Substitutions in a nanobody designed against a Saccharopolyspora XRE-family regulator

The target is a DNA-binding transcriptional regulator of the XRE family from Saccharopolyspora, and the sequence used may cover only one domain. The site combines helix, strand and loop residues, and the binder is a nanobody (VHH).

Target sequence: MYPSLPKLHWNLRMVAAQRGVWKSVTLQNMLAARGHRYSAGKMSALWNGKFQTIKPDDLAALCVTLNCEIGELLSFEPAQTVEPGTRLSLGTTTRETQELSE

Starting nanobody: EVQLVESGGGQVETGGSLRLSCQASGSWSSINQFAWFRQRPGKEREFVATIRRSDGSTTYGSSVKGRFTISRDNAKSTVYLQMNSLKPEDTAVYYCYANRSGVVSWGQGTQVTVSS

Structure prediction before any mutation:
């Protein structure tokens, strides 16, 4: 209903949990076993979704390691439009278009 | 901040059905993924089912596929787990789970007991 910016949701912990991976260190070890070494700080940021940027290679490493698709790790929620109908509990409907082509 | 409260647990006979509910308070629209997990006696917590809030897509654990159904009602801020054809091995504490852009919320759990 209300206007909002589009949202990206980080789902790493959910995807990991589906595969029985409950701890950041477990995932860190799984990644390292496949040649993807991360510092404890970076691993914590990924695990908790506390990053400002993420590299494509990190996304790929996670997908291979957890055997998942990128669309499981990231979910996109488009901006919720403020439709006149949704806010039209205020009574601004079809007739408004006729008057102005606003 | 999202709080999750489960209900609907209880005791049921083998072959019976039970419906769990998980009501979310707080920012429903900020949650993108809901799930149910369970912890059977003496076992690690395991995945049961998940549903994406936005499009309703679902995935199930192999041990429950075909018997359990996860659903959500956006208007009521509630996620459901319909459990059919229950077996004694379904006895567990069932936990509701929500993911909000990496921030995880867990419910306190509800006990399901399936008797022979």
């Amino acid at each position: 209903m209300y206007p909002s910016l589009p949202k990206l949701h980080w789902n790493l912990r959910m995807v990991a949990a589906q595969r029985g991976v409950w701890k950041s260190v477990t995932l860190q070890n799984m990644l390292a076993a496949r040649g993807h070494r991360y510092s404890a700080g970076k691993m914590s940021a990924l695990w908790n979704g506390k990053f400002q940027t993420i590299k494509p290679d990190d996304l790929a490493a996670l997908c291979v390691t957890l055997n998942c698709e990128i669309g499981e790790l990231l979910s996109f929620e488009p901006a919720q439009t403020v439709e006149p109908g949704t806010r039209l509990s205020l009574g601004t409907t079809t007739r408004e278009t006729q008057e102005l082509s606003e | 901040e999202v709080q999750l409260v489960e209900s609907g647990g209880g005791q049921v006979e083998t072959g019976g059905s039970l419906r769990l509910s998980c009501q979310a308070s707080g920012s429903w629209s900020s949650i993108n993924q809901f799930a149910w997990f369970r912890q059977r006696p003496g076992k690690e917590r395991e995945f049961v089912a998940t549903i994406r809030r936005s499009d309703g897509s679902t995935t199930y654990g192999s041990s429950v596929k075909g018997r359990f159904t996860i659903s959500r009602d956006n208007a009521k801020s509630t996620v459901y787990l319909q459990m059919n054809s229950l077996k004694p091995e379904d006895t567990a504490v069932y936990y509701c789970y929500a993911n909000r852009s990496g921030v995880v919320s867990w419910g306190q759990g509800t006990q399901v007991t399936v008797s022979s």

All structures are computed, and every change in binding is a prediction model's assessment of the interface rather than a measurement. Numbering is sequential along each chain, not by an antibody scheme, and residues belong to the nanobody unless assigned to the target.

Initially, Q33, A35, F37, F47 and Y97 surround target M14. Framework residues F37, R45 and W106 meet target W22, and V104 rests against target R13. N32 and S101 hydrogen-bond to target N11 and H9, respectively, while R53 forms a salt bridge with target E77.

Step 1 is A35Y+R53Q, altering the CDR1 alanine against target M14 and the CDR2 arginine paired with target E77. Predicted affinity decreases, and the starting design is retained. The variant cannot be placed reliably, so its contacts are unknown. Tyrosine may crowd the methionine, and neutral glutamine cannot form a salt bridge; either could be responsible.

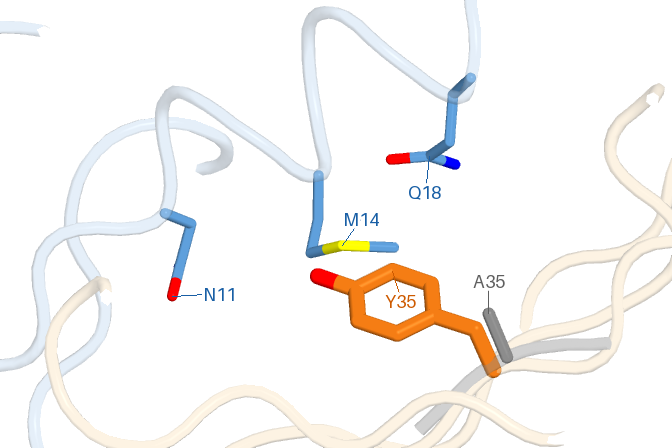
A35Y beside target N11, M14 and Q18, with the old side chain gray, the new one orange and target residues blue. Here and below, any dashes link polar atoms that lie close in one sampled model; the discussion ignores those that don't recur across predictions.

Step 2, N32Y+S101D, replaces two neighbors of target H9, of which N32 also bonds to target N11. The pair is predicted to be harmless but brings no gain and is not kept. Y32 lies against target H9 and S75, hydrogen-bonding to the serine, and D101 forms a salt bridge with target K7. The new polar contacts may roughly repay those lost.

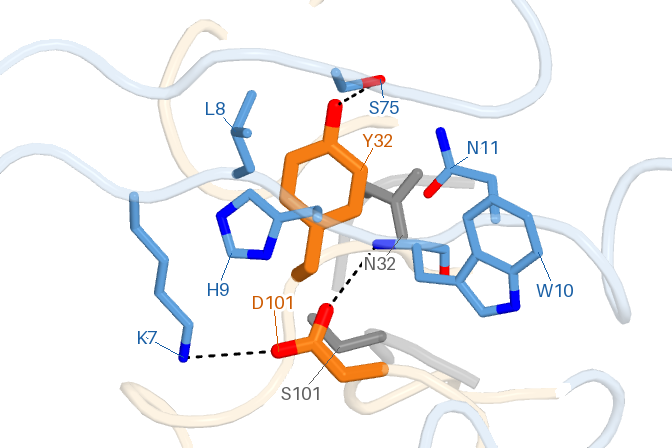
N32Y+S101D with target K7, H9, N11 and S75.

In step 3, T59S+S101Y changes a CDR2 threonine that grazes target Q18 and the CDR3 serine bonded to target H9. This is expected to hurt and is set aside. No dependable binding geometry emerges. An aromatic ring may be too bulky at position 101, although a cost from T59S cannot be excluded.

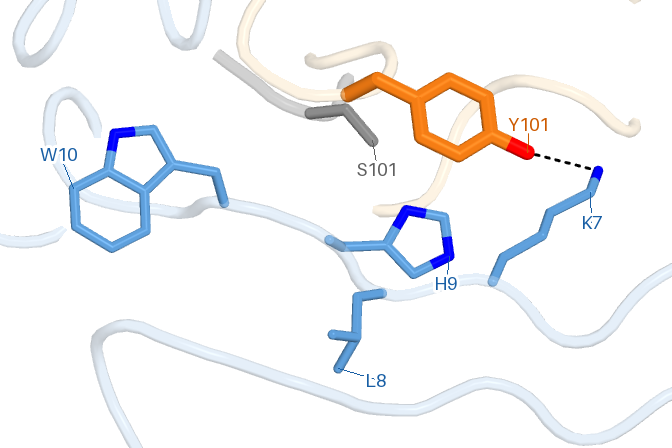
S101Y near target K7, L8, H9 and W10.

Step 4 is T50A+V104W. T50 in CDR2 lightly contacts target M14 and Q18, and V104 in CDR3 lies on target R13. Predicted affinity is essentially unchanged, so the starting design stands. A50 still grazes target Q18, and W104 covers target R13 and M14. The nanobody shifts, however, and F37 and F47 leave that methionine, suggesting that packing is merely redistributed.

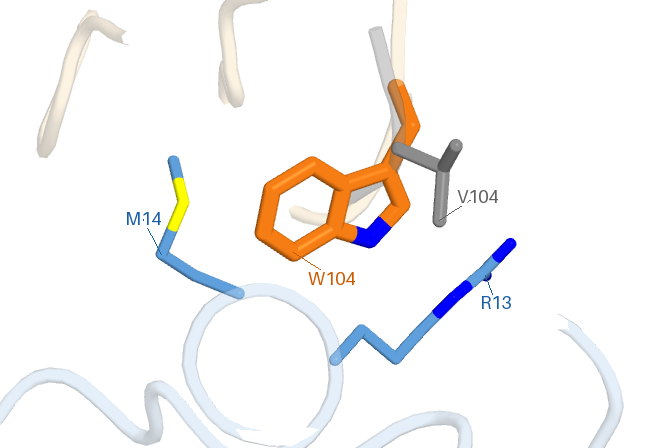
V104W with target R13 and M14.

Step 5, S30L+S101N, alters a CDR1 serine at the fringe of target K7 and the serine bonded to target H9. The result is computed to be neutral, and neither substitution is retained. L30 remains peripheral, N101 bonds to the backbone of target W10, and R53 approaches the like-charged target K7. Exchanging one hydrogen bond for another plausibly yields little.

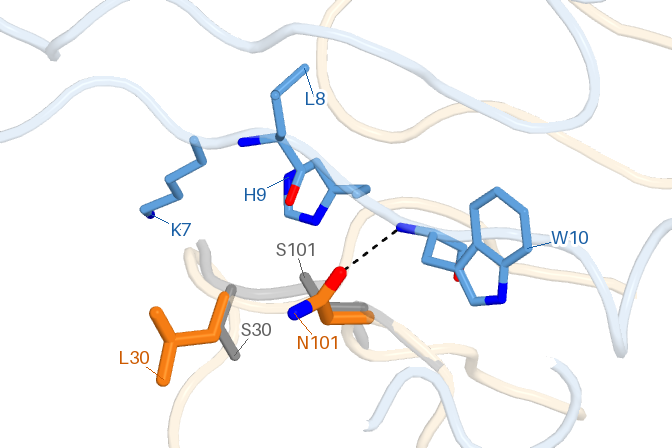
S30L+S101N alongside target K7, H9 and W10.

Step 6 makes S29G+S30N in CDR1, where S29 has no stable target contact and S30 only brushes target K7. The modelled interface neither improves nor deteriorates, leaving the starting design in place. G29 now skims that lysine and N30 has no lasting partner, consistent with both lying at the edge of the site.

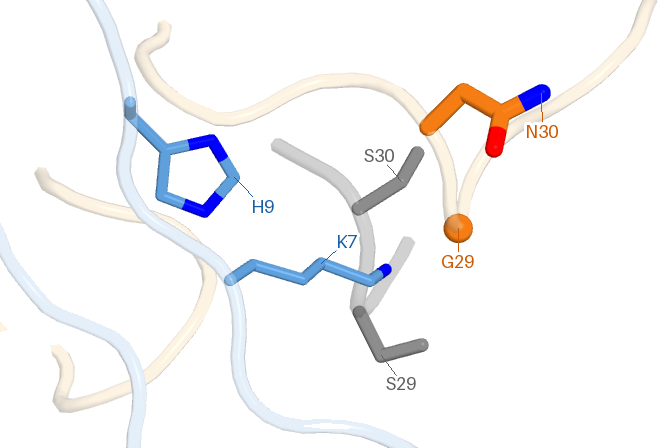
S29G+S30N near target K7 and H9.

Step 7 is N99L+G102N in CDR3. Both original residues make only glancing contacts, N99 with target W10, N11 and M14, and G102 with target W10, R13, W47 and N48. Predicted affinity increases, making this the best design so far. In a shifted pose, L99 rests on target N11. N102 lies against target N48 and G49, bonds to the backbone of the former, and uses its own backbone to bond to target R13. Firmer contacts at both positions probably outweigh a new approach of R53 to the positive target K7.

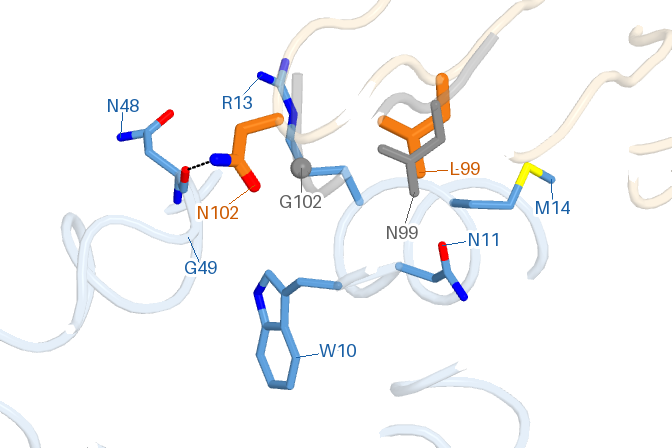
N99L+G102N with target N11, R13, N48 and G49.

Step 8, N32I+N102Q, replaces the asparagines that bond to target N11 and to target R13 and N48, respectively. The pair is computed to be unfavorable and is dropped. I32 still touches target H9, but its side chain cannot hydrogen-bond. Q102 keeps the bond to target R13 but loses that to the target N48 backbone, and L99 and V104 lose their packing. The short amide may suit both positions.

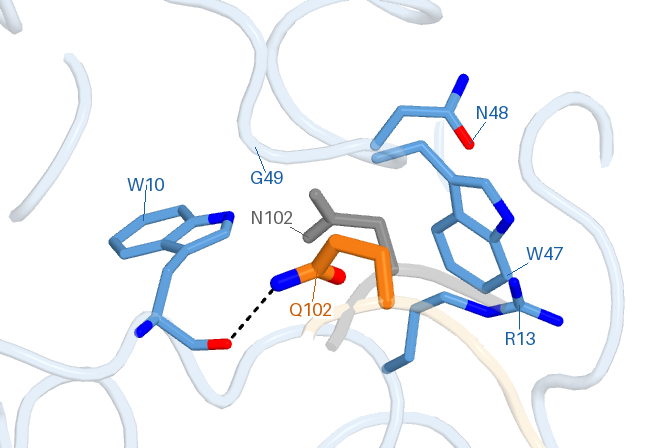
N102Q among target W10, R13, W47, N48 and G49.

In step 9, R52Y+N102L changes a CDR2 arginine that just reaches target G71 and S75, along with the asparagine bonded to target N48. The modelled interface deteriorates sharply, and the variant is discarded. Its placement is too uncertain to assign contacts. Leucine lacks the amide that appears useful at position 102, and a rigid ring may fit poorly at position 52.

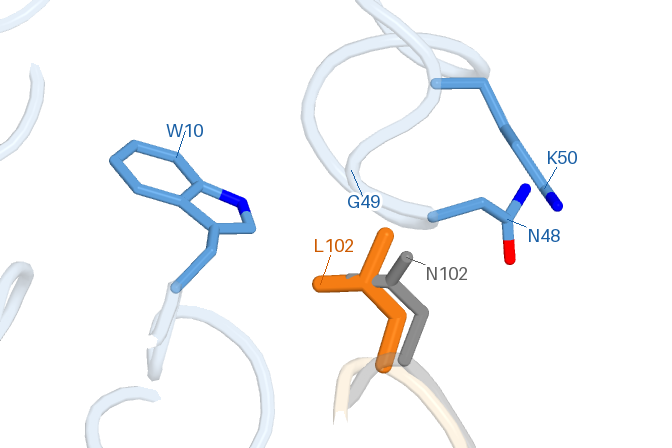
N102L near target W10, N48, G49 and K50, with the variant overlaid on the earlier design's pose.

Step 10 is F34L+R52K. F34 in CDR1 has no persistent target contact, and R52 sits loosely by target G71 and S75. Together the substitutions are expected to help, and both are carried forward. L34 also stays off the target, while K52 keeps the positive charge and the same marginal contacts. The contacts do not explain the gain.

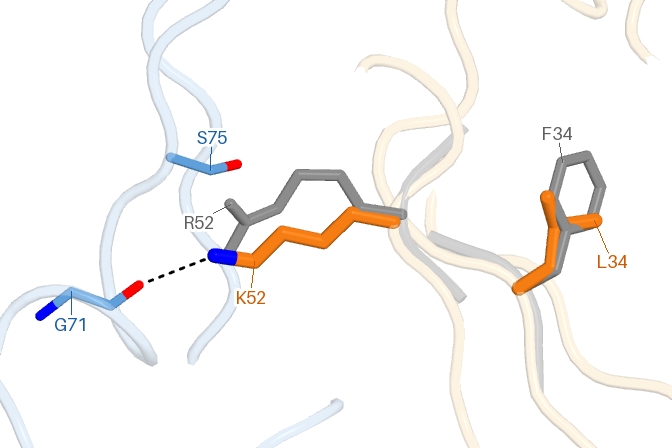
F34L+R52K with target G71 and S75.

Step 11, R53D+Y97R, reverses the charge facing target E77 and replaces the CDR3 tyrosine lying on target M14. It is predicted to be very harmful and is not adopted. The model finds no convincing arrangement for the complex. Aspartate would likely repel the glutamate, and arginine would put a charge into a largely nonpolar cluster.

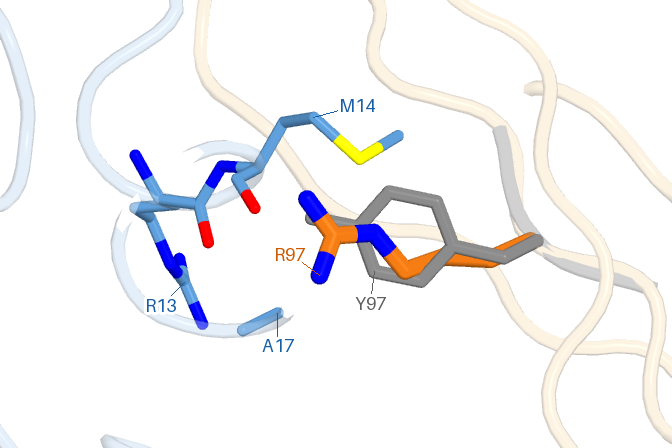
Y97R by target R13, M14 and A17, with the variant superimposed on the earlier design's pose.

Step 12 makes S54V+R100S. S54 in CDR2 lies against target E77, whereas R100 in CDR3 has no regular partner on the target. The modelled interface improves, and this becomes the best design so far. V54 retains the packing and S100 remains free, but hydrogen bonds appear elsewhere: N32 to the target W10 backbone, Q33 to target N11, and K52 to the target L74 backbone. The benefit may be indirect, through better seating of the loops, and cannot be assigned to either substitution.

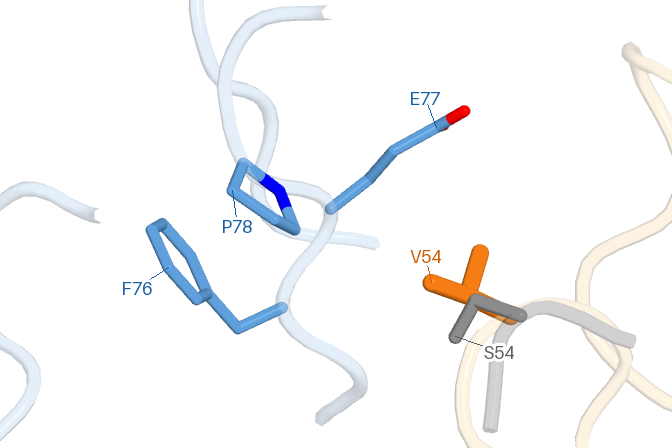
S54V beside target F76, E77 and P78.

Step 13 is N32M+L34V. N32 now bonds to target H9, N11 and the W10 backbone, and L34 brushes target M14. Predicted affinity decreases greatly, and the pair is rejected. M32 keeps only packing on target H9, while V34 remains marginal. L99 gains contact with target M14, but Q33 and K52 lose their bonds to target N11 and L74. Loss of this polar network is the likely cost.

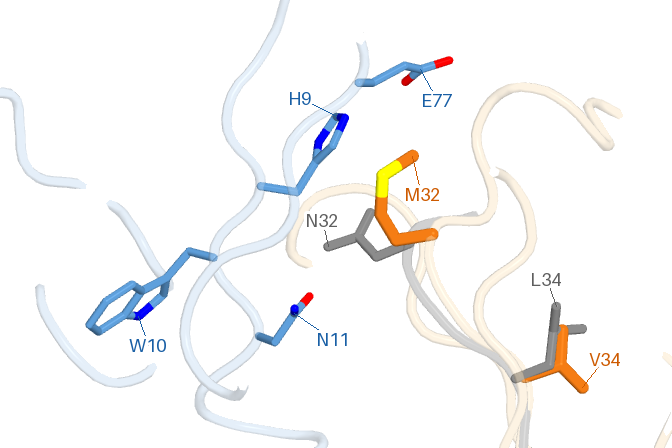
N32M+L34V with target H9, W10, N11 and E77.

In step 14, L34R+L99F replaces the leucines that graze target M14 and rest on target N11, respectively. The combination is computed to be strongly unfavorable and is not kept. R34 has no stable target contact, while F99 spreads across target N11, R13 and M14. A35 loses its packing, and the bonds to the target W10 and L74 backbones disappear. The ring may displace its neighbors, or arginine may disturb a position that usually faces the nanobody core.

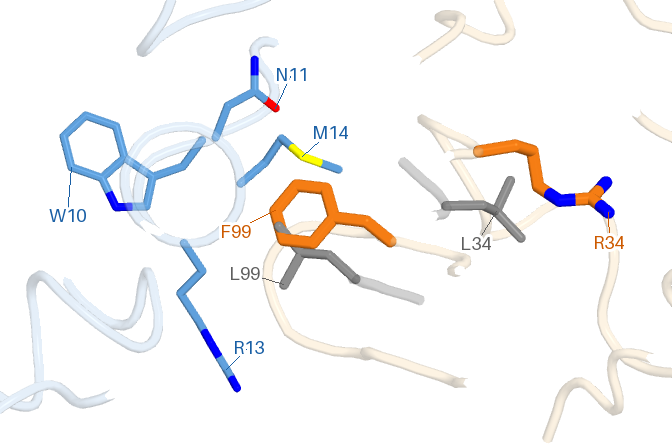
L34R+L99F near target W10, N11, R13 and M14.

Step 15, N32S+L34R, shortens the residue bonded to target H9, W10 and N11 and again changes the leucine near target M14. This is expected to hurt considerably, so the best design so far stands. S32 merely touches target H9, R34 makes no lasting contact, and Q33, K52 and Y97 lose hydrogen bonds. Serine may be too short to replace the amide, although L34R, shared with the previous step, could account for much of the loss.

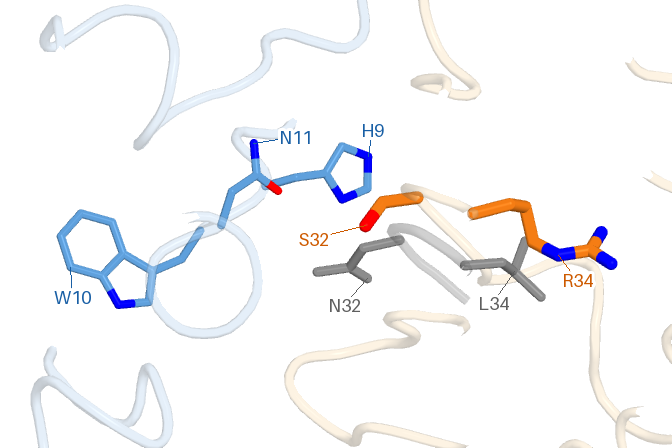
N32S+L34R alongside target H9, W10 and N11.

Step 16 is I31V+L99Q, involving a CDR1 isoleucine without steady target contact and the leucine on target N11. The modelled interface deteriorates markedly, and neither substitution is retained. V31 stays off the target. Q99 contacts target N11 and M14 and bonds to the target W10 and M14 backbones, but the nanobody moves. N32 loses its bonds to target H9 and W10, and Q33 its bond to target N11. Glutamine may compete with CDR1 for the same stretch.

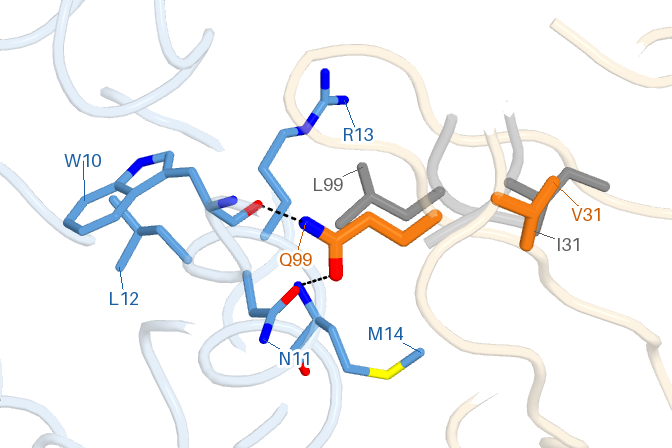
I31V+L99Q with target W10, N11, R13 and M14.

Step 17, L34Y+T50W, enlarges two residues at the margin of target M14, with T50 also skimming target Q18. Predicted affinity decreases steeply, and the variant is set aside. Y34 has no settled target contact. W50 lies against target M14 and Q18, yet N32 loses its bonds to target W10 and N11, and K52 its bond to the target G71 backbone. Bulk at either position may push these polar groups out of register.

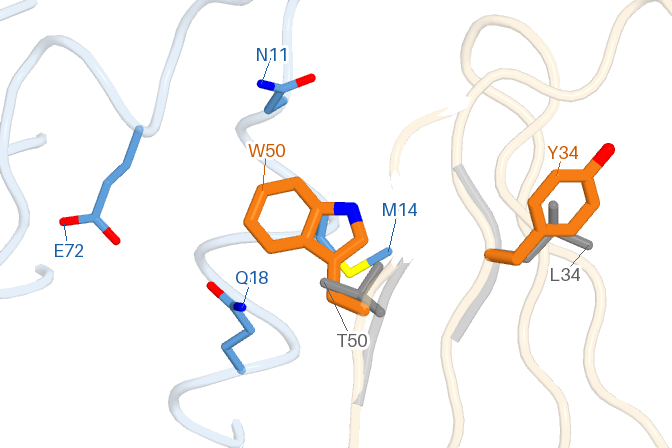
L34Y+T50W near target N11, M14, Q18 and E72, with the earlier binder overlaid on the new pose.

In step 18, K52H+L99P replaces the lysine bonded to the target G71 and L74 backbones and the leucine on target N11. The pair is predicted to be highly harmful and is dropped. H52 only grazes target S75, and P99 contacts target R13 and M14. N32 gains a bond to target S75 but loses those to target H9 and W10, and Q33 releases target N11. Histidine probably lacks the reach of lysine, and proline may reshape CDR3.

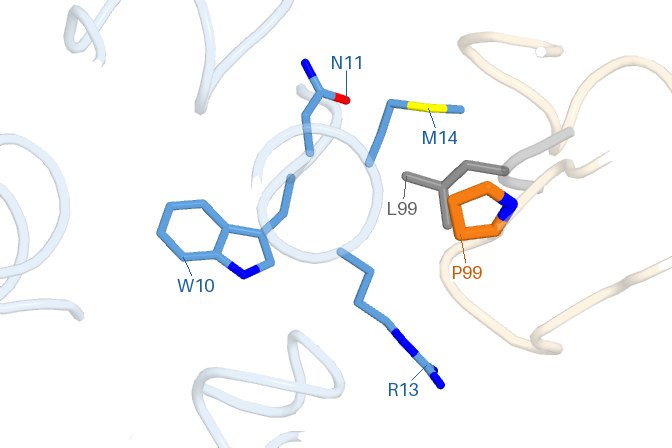
L99P beside target W10, N11, R13 and M14.

The best design overall is that of step 12, carrying F34L+R52K+S54V+N99L+R100S+G102N. Its modelled interface is far better than the starting one, although it is predicted with only moderate confidence.

Final nanobody: EVQLVESGGGQVETGGSLRLSCQASGSWSSINQLAWFRQRPGKEREFVATIKRVDGSTTYGSSVKGRFTISRDNAKSTVYLQMNSLKPEDTAVYYCYALSSNVVSWGQGTQVTVSS

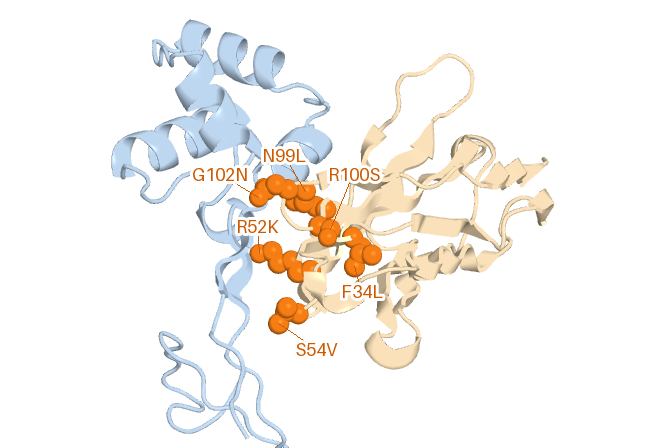
The final complex, with the target pale blue, the nanobody pale orange and side chains that differ from the start as orange spheres.

The predictions favor a binder that combines nonpolar packing with well-placed hydrogen bonds. Q33, a small A35 and an aromatic Y97 enclose target M14, while the aromatic F37, F47 and W106 cover target A17, Q18 and W22. Asparagine is favored at position 32, bonding along target H9 to N11 with support from Q33, and at position 102, beside target R13 and N48. Long, positive side chains suit CDR2, where K52 reaches the target G71 and L74 backbones and R53 pairs with target E77. Moderate aliphatic residues at positions 54, 99 and 104 complete the packing, and leucine is retained at position 34.

Because substitutions come in pairs, these individual preferences remain inferences. The predictions disfavor variants that remove the charge at position 52 or 53, replace N102, put arginine at position 34 or 97, or put large rings at position 35, 50, 99 or 101. Replacing N32 is tolerated only in an early variant where tyrosine finds another hydrogen bond. Above all, they disfavor extra contact with target M14 when it comes at the expense of the hydrogen bonds made by N32, Q33 and K52.